# Reading a Nanobody Interface, One Mutation at a Time

The target is the HMA domain-containing protein from Bacteria.

Target sequence: MSIKIKVNGMSCGHCKDRVEKGLAQLSGVKAVRVDLKAGTAEVEGDVTDDTLRTAIDDLGYTYGGHV

Starting nanobody, numbered sequentially along the chain: EVQLLESGGGLVQAGDSLRLSCAASGRTDSIKETGWFRQAPGKEREFVAAISWSDGSTYYADSVKGRFTISRDNAKNTVYLQMNSLKPEDTAIYYCAADVFRRVTPNFGVSAYHYWGQGTQVTVSS

Both the structures and the binding outcomes below are computed, not measured, and only experiments could confirm them.

## Trial 1: K32→E/F101→W

Is K32→E/F101→W a gain-of-affinity substitution? Yes, affinity is predicted to improve, and the pair becomes the baseline. In the starting design, K32 in CDR1 forms a salt bridge with the target's E20 but sits near a like charge, K16, on the same helix. E32 reverses this: it pairs with K16 and has E20 as its like-charged neighbor. In CDR3, F101 packs against the target's strand residues A31, V32, R33, E42 and E44, and W101 covers the same five. Nearby, the binder's R102 gains salt bridges with D17 and E20, while R103 loses its salt bridge with E44 and its packing on A31. Tryptophan's larger aromatic surface may help, but the two mutations arrive together, so neither can claim the gain.

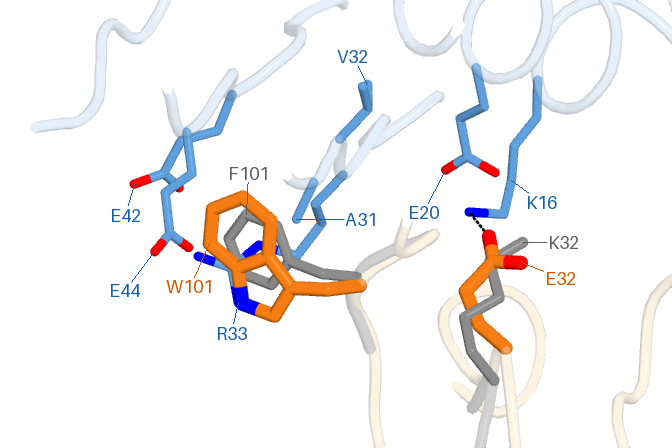
Close-up of F101→W and K32→E with target residues K16, E20, A31, V32, R33, E42 and E44; the old side chains are gray, the new ones orange and the target's residues blue. The close-ups each come from a single predicted structure, whose polar contacts are dashed; the text counts only contacts that most of the models share.

## Trial 2: V100→T

Would V100→T help or hurt the interaction with the target? Help, according to the model, and T100 joins the baseline. V100, in CDR3, packs on R33 of the target's strand. T100 swaps that contact for a hydrogen bond to the same residue. A polar side chain probably suits a charged arginine better than a greasy one does. The binder's R27 also no longer sits close to the like-charged K37 of the target.

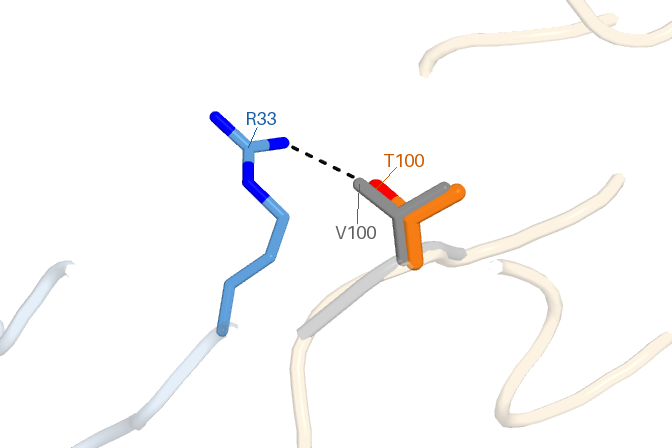
Close-up of V100→T with target residue R33.

## Trial 3: R102→S/H114→Q

I'm planning to introduce R102→S/H114→Q. What happens to binding? Binding is expected to stay about where it is, so the baseline is kept unchanged. R102, in CDR3, forms salt bridges with the target's D17 and E20, packs on E20 and K21, and makes a backbone hydrogen bond with V32. S102 keeps the backbone bond and some packing on E20 but gives up both salt bridges. H114, near the end of CDR3, has no steady contact with the target, whereas Q114 grazes R33. The binder's W101 also picks up packing on E44. One plausible reading is that small gains elsewhere offset the lost charge pairs, though the pair can't show this by itself.

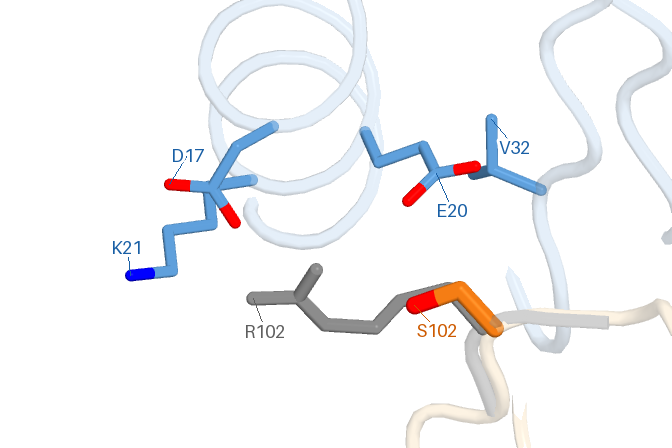
Close-up of R102→S with target residues D17, E20, K21 and V32.

## Trial 4: E32→F/R102→K

Is binding to the target enhanced by the E32→F/R102→K variant? No, it is predicted to be greatly diminished, and the baseline stands. F32 packs on the target's E20 but cannot replace E32's salt bridge with K16. K102 still packs on E20 and K21, reaches A24 and keeps the backbone bond with V32, yet it forms neither of R102's salt bridges. The binder's R103 gains one with E44, evidently not enough to compensate. The likeliest cause is the loss of charge pairing along the target's helix, but how much each mutation contributes is unknown.

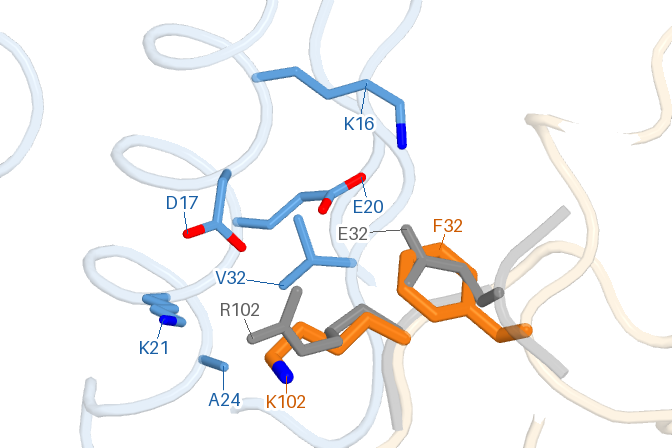
Close-up of R102→K and E32→F with target residues K16, D17, E20, K21, A24 and V32.

## Trial 5: W101→R/V104→Y

With respect to the target, would you kindly let me know whether the W101→R/V104→Y variant is predicted to be an improvement on the baseline? No, it is a large step backward, and it is not carried forward. Both positions are in CDR3. W101 packs on the target's A31, V32, R33 and E42, while V104 packs on A24 and K30 and makes a backbone hydrogen bond with K30. For the variant, the model settles on no reliable arrangement, so there are no new contacts to compare. Losing the broad aromatic surface at 101 may be part of the trouble, but the share due to V104→Y can't be separated.

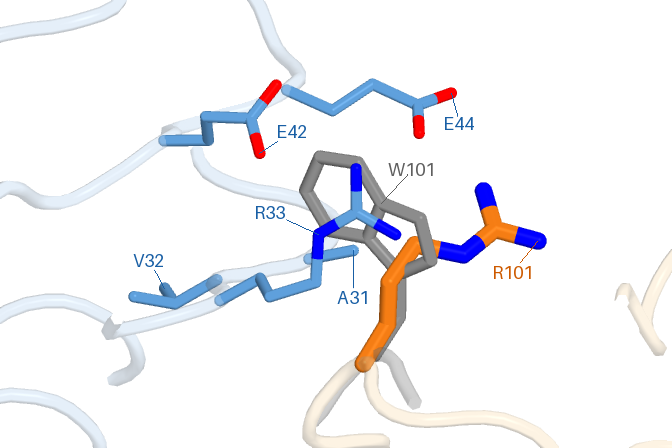
Close-up of W101→R, laid onto the earlier design's pose, with target residues A31, V32, R33, E42 and E44.

## Trial 6: R102→S

If you have time, could you check for me whether R102→S gives the target a stronger partner than the baseline? No, a weaker one is predicted, and R102 stays. This is the serine from Trial 3 without H114→Q. Again S102 packs on the target's E20 and keeps the backbone bond with V32, while the salt bridges with D17 and E20 disappear. Serine is short and uncharged, which probably explains the drop. Comparing the two trials hints that H114→Q had been making up some of the difference.

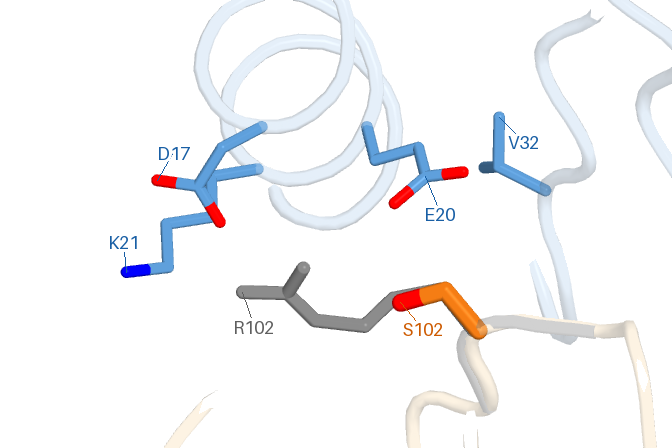
Close-up of R102→S with target residues D17, E20, K21 and V32.

## Trial 7: R27→T/W101→F

Is R27→T/W101→F a gain-of-affinity substitution? No, it is predicted to reduce affinity, and the baseline remains. R27, in CDR1, holds a salt bridge with the target's D35; T27 has no steady contact. F101 packs on the same target residues as W101 and on E44 too. The binder's R103 gains packing on A31 and a salt bridge with E44, but E32 loses its bridge to K16. Uncharged T27 cannot pair with D35, a likely cost, although the change at 101 may add its own.

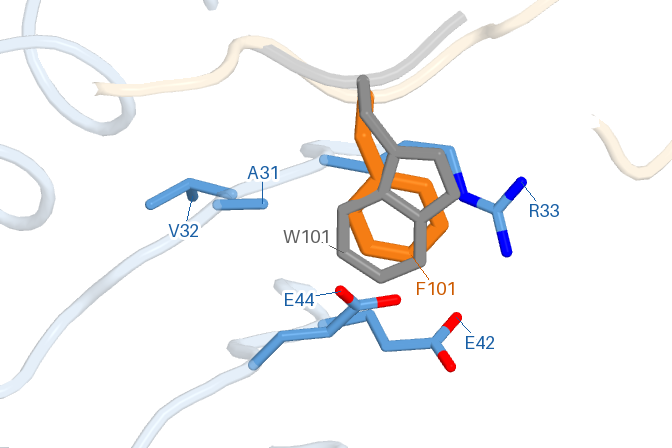
Close-up of W101→F with target residues A31, V32, R33, E42 and E44.

## Trial 8: D29→N/R102→N

Would D29→N/R102→N help or hurt the interaction with the target? Hurt, and badly, by the model's estimate; neither mutation is kept. D29, in CDR1, only grazes the target's K16, and N29 has no steady contact at all. N102 makes a hydrogen bond to E20, packs on it and retains the backbone bond with V32, but the salt bridges with D17 and E20 are gone. A neutral side chain probably makes a poorer partner for these two acids. Whether D29→N deepens the loss is unresolved.

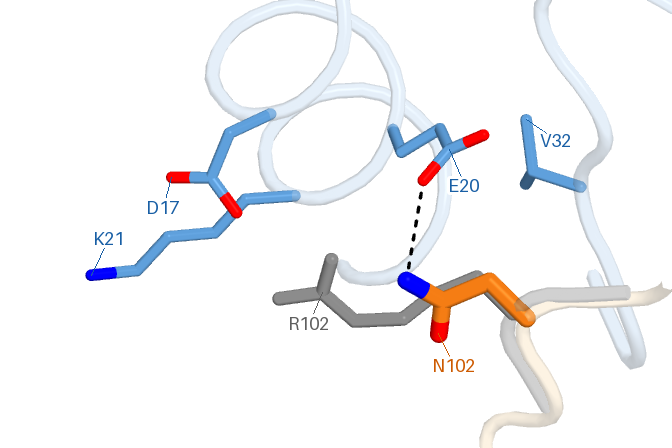
Close-up of R102→N with target residues D17, E20, K21 and V32.

## Trial 9: E32→K/V104→K

I'm planning to introduce E32→K/V104→K. What happens to binding? Binding is predicted to decrease sharply, so the baseline is unchanged. K32 restores the starting design's arrangement, with a salt bridge to the target's E20 and a like charge near K16. K104 leaves A24, packs on Q25 and forms side-chain hydrogen bonds to the backbone of L26 and V29, keeping its own backbone bond with K30. The binder's R103 also gains packing on A31 and a salt bridge with E44. Despite these new contacts the variant fares poorly, perhaps because a charged chain replaces a compact greasy one at 104, but the pairing leaves that open.

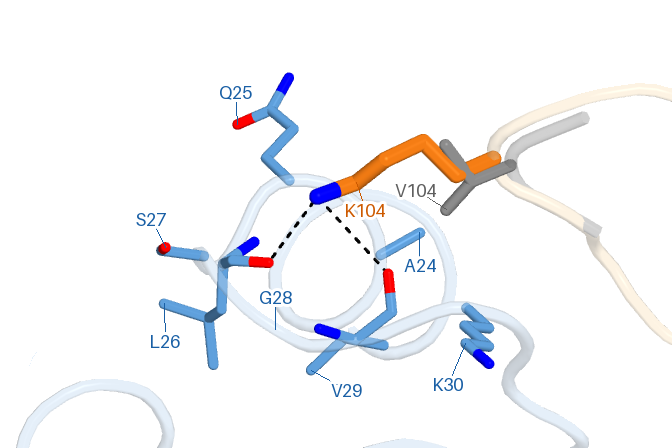
Close-up of V104→K with target residues A24, Q25, L26, S27, G28, V29 and K30.

## Trial 10: R27→Y/R102→W

Is binding to the target enhanced by the R27→Y/R102→W variant? No, it is predicted to be diminished, and both arginines stay in the baseline. Y27 merely brushes the target's D35, where R27 had a salt bridge. W102 packs on E20, K21 and A24 and keeps the backbone bond with V32, but the charge pairs with D17 and E20 are lost. Added aromatic bulk seems not to make up for missing positive charge, though the two sites cannot be weighed separately.

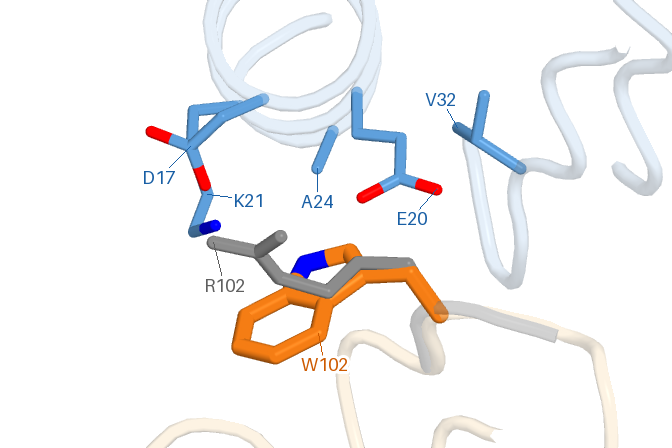
Close-up of R102→W with target residues D17, E20, K21, A24 and V32.

## Trial 11: R102→E/T105→S

With respect to the target, would you kindly let me know whether the R102→E/T105→S variant is predicted to be an improvement on the baseline? No, it is far behind, and it is set aside. T105, in CDR3, just touches the target's K30, so it has little contact to lose. The model gives no trustworthy pose for the variant, and its new contacts can't be read. A negative side chain at 102 would probably be repelled by the target's D17 and E20, which R102 had paired with.

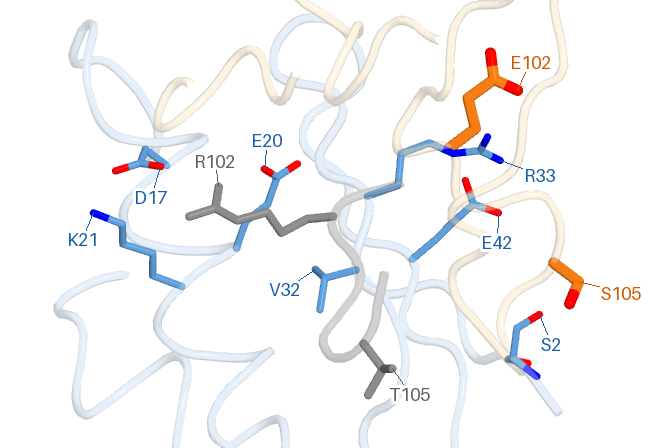
Close-up of R102→E and T105→S, laid onto the earlier design's pose, with target residues S2, D17, E20, K21, V32, R33 and E42.

## Trial 12: R27→K/R103→H

If you have time, could you check for me whether R27→K/R103→H gives the target a stronger partner than the baseline? No, a much weaker one is predicted, and the baseline holds. K27 keeps the positive charge but has no steady contact, so the salt bridge with the target's D35 is lost. In CDR3, R103 lightly touches K30, A31 and E44, while H103 packs on A31. The binder's R102 also loses its packing on K21. These changes look too modest to explain so large a drop.

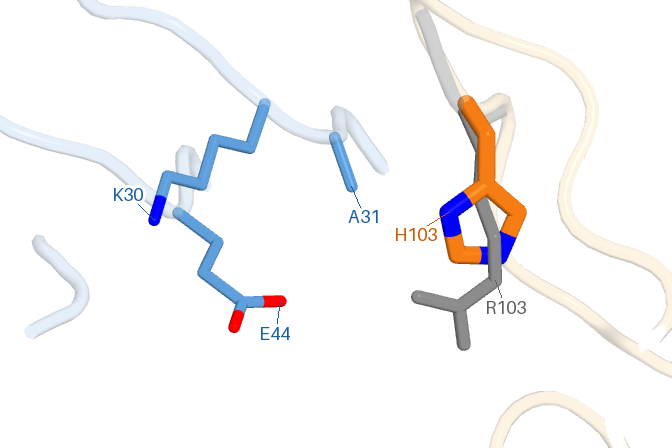
Close-up of R103→H with target residues K30, A31 and E44.

## Trial 13: W101→F

Is W101→F a gain-of-affinity substitution? No, it is predicted to reduce affinity, and W101 stays. Here the change is tested alone. F101 packs on the target's A31, V32, R33 and E42 and adds E44, while the binder's R103 gains packing on A31 and a salt bridge with E44. Against that, E32 loses its salt bridge with K16 and R102 its packing on K21. The contact list at 101 doesn't explain the result; phenylalanine's smaller aromatic surface may.

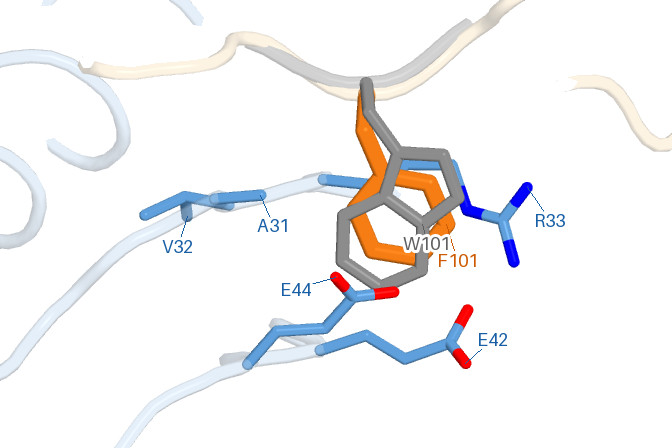
Close-up of W101→F with target residues A31, V32, R33, E42 and E44.

## Trial 14: S30→M/H114→Q

Would S30→M/H114→Q help or hurt the interaction with the target? Help, by a large predicted margin, and both mutations enter the baseline. S30, in CDR1, has no steady contact, whereas M30 packs on the target's strand residues R33 and D35. Q114 grazes R33, as it did in Trial 3. Among the binder's other residues, R27 adds packing on K37 and W101 adds packing on E44. Methionine's longer side chain probably fills space that serine left empty, though H114→Q may share in the gain.

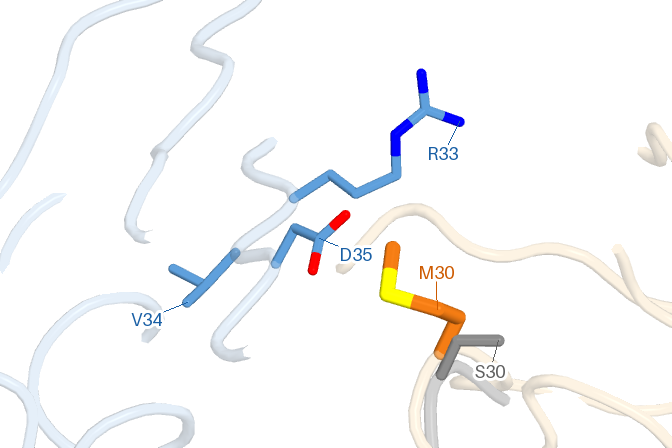
Close-up of S30→M with target residues R33, V34 and D35.

## Trial 15: R27→E/R102→L

I'm planning to introduce R27→E/R102→L. What happens to binding? Binding is predicted to decrease, and the baseline is kept. E27 has no steady contact, losing both the salt bridge with the target's D35 and the packing on K37. L102 still packs on E20 and K21 and keeps the backbone bond with V32, but has no charge to offer D17 or E20. The binder's M30 also comes off D35, and W101 off E44. Removing two positive charges that face target acids is the likely cause, in unknown proportion.

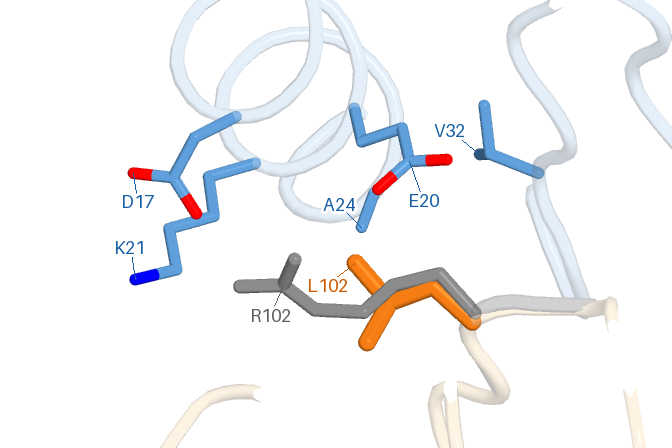
Close-up of R102→L with target residues D17, E20, K21, A24 and V32.

## Trial 16: T105→I

Is binding to the target enhanced by the T105→I variant? No, it is predicted to be essentially unaltered, and T105 stays in the baseline. T105 only skims the target's K30, and I105 makes no steady contact. With so little at stake here, a neutral result is unsurprising.

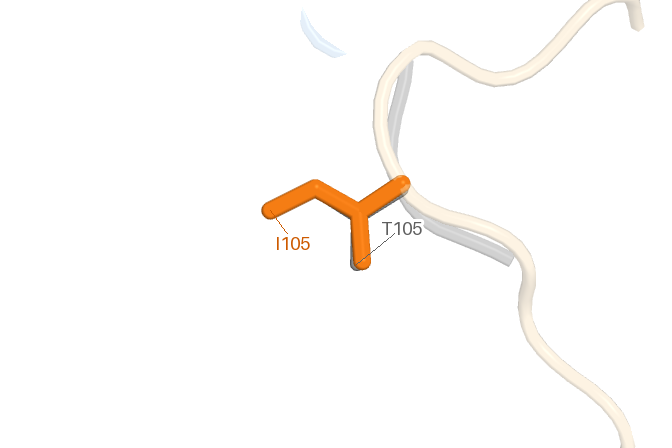
Close-up of T105→I, with no target residue close enough to be drawn.

## Trial 17: M30→R

With respect to the target, would you kindly let me know whether the M30→R variant is predicted to be an improvement on the baseline? No, it is a step backward, and M30 is retained. M30 packs on the target's R33 and D35. R30 loses that packing and lies near R33, a like charge, while the binder's D29 ends up near the like-charged D35. Repulsion between the two arginines probably contributes.

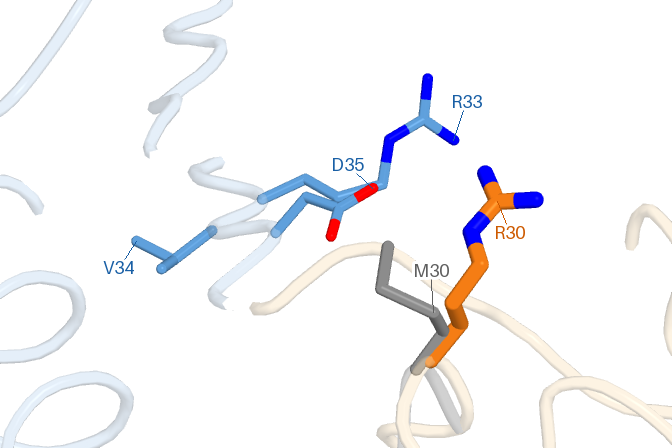
Close-up of M30→R with target residues R33, V34 and D35.

## Trial 18: R27→M

If you have time, could you check for me whether R27→M gives the target a stronger partner than the baseline? No, a weaker one is predicted, and R27 remains. M27 has no steady contact, so the salt bridge with the target's D35 and the packing on K37 both vanish, and the binder's W101 loses its packing on E44. Uncharged methionine cannot pair with D35, which is the likely reason.

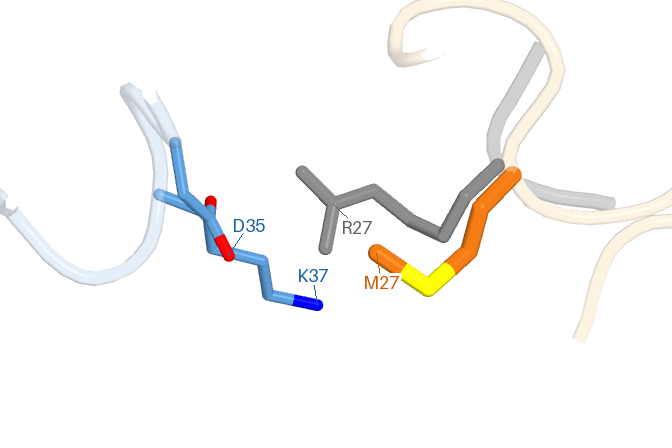
Close-up of R27→M with target residues D35 and K37.

## The design after the last trial

The best design is the baseline set in Trial 14. It carries S30→M, K32→E, V100→T, F101→W and H114→Q, and is predicted to bind far better than the starting nanobody.

Final sequence: EVQLLESGGGLVQAGDSLRLSCAASGRTDMIEETGWFRQAPGKEREFVAAISWSDGSTYYADSVKGRFTISRDNAKNTVYLQMNSLKPEDTAIYYCAADTWRRVTPNFGVSAYQYWGQGTQVTVSS

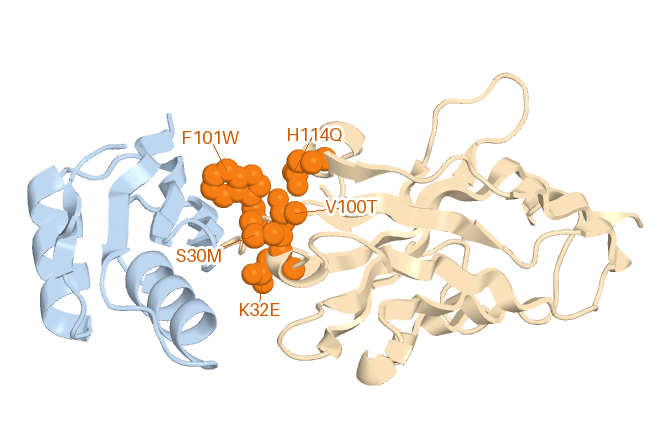
The whole final complex, with the target pale blue, the binder pale orange and the side chains that differ from the start shown as orange spheres.

## What this target wants from a binder

The predictions favor a binder that matches the target's charges along its helix and lays an aromatic surface across its strands. At 102 they favor arginine, facing D17 and E20: serine alone is worse, and every other replacement tried there falls short, though always alongside a second mutation. At 27 they also favor arginine, for D35. Methionine alone is worse, and even lysine, tested with R103→H, fails to keep the contact.

Position 101 calls for tryptophan over A31, V32, R33 and E42, since phenylalanine alone loses ground. Position 100 suits a small polar threonine beside R33. Position 30 seems to want a long, uncharged side chain such as methionine; arginine there is worse, although methionine's own gain came together with H114→Q.

Other lessons are less certain. Glutamate at 32, near K16, appears only in paired trials, as does every replacement of V104, whose compact greasy side chain sits by A24 and K30. Position 105 looks tolerant, at least of isoleucine. What the predictions advise against is placing negative charge near D17 and E20, placing positive charge near R33, or trading a salt bridge for bulk alone.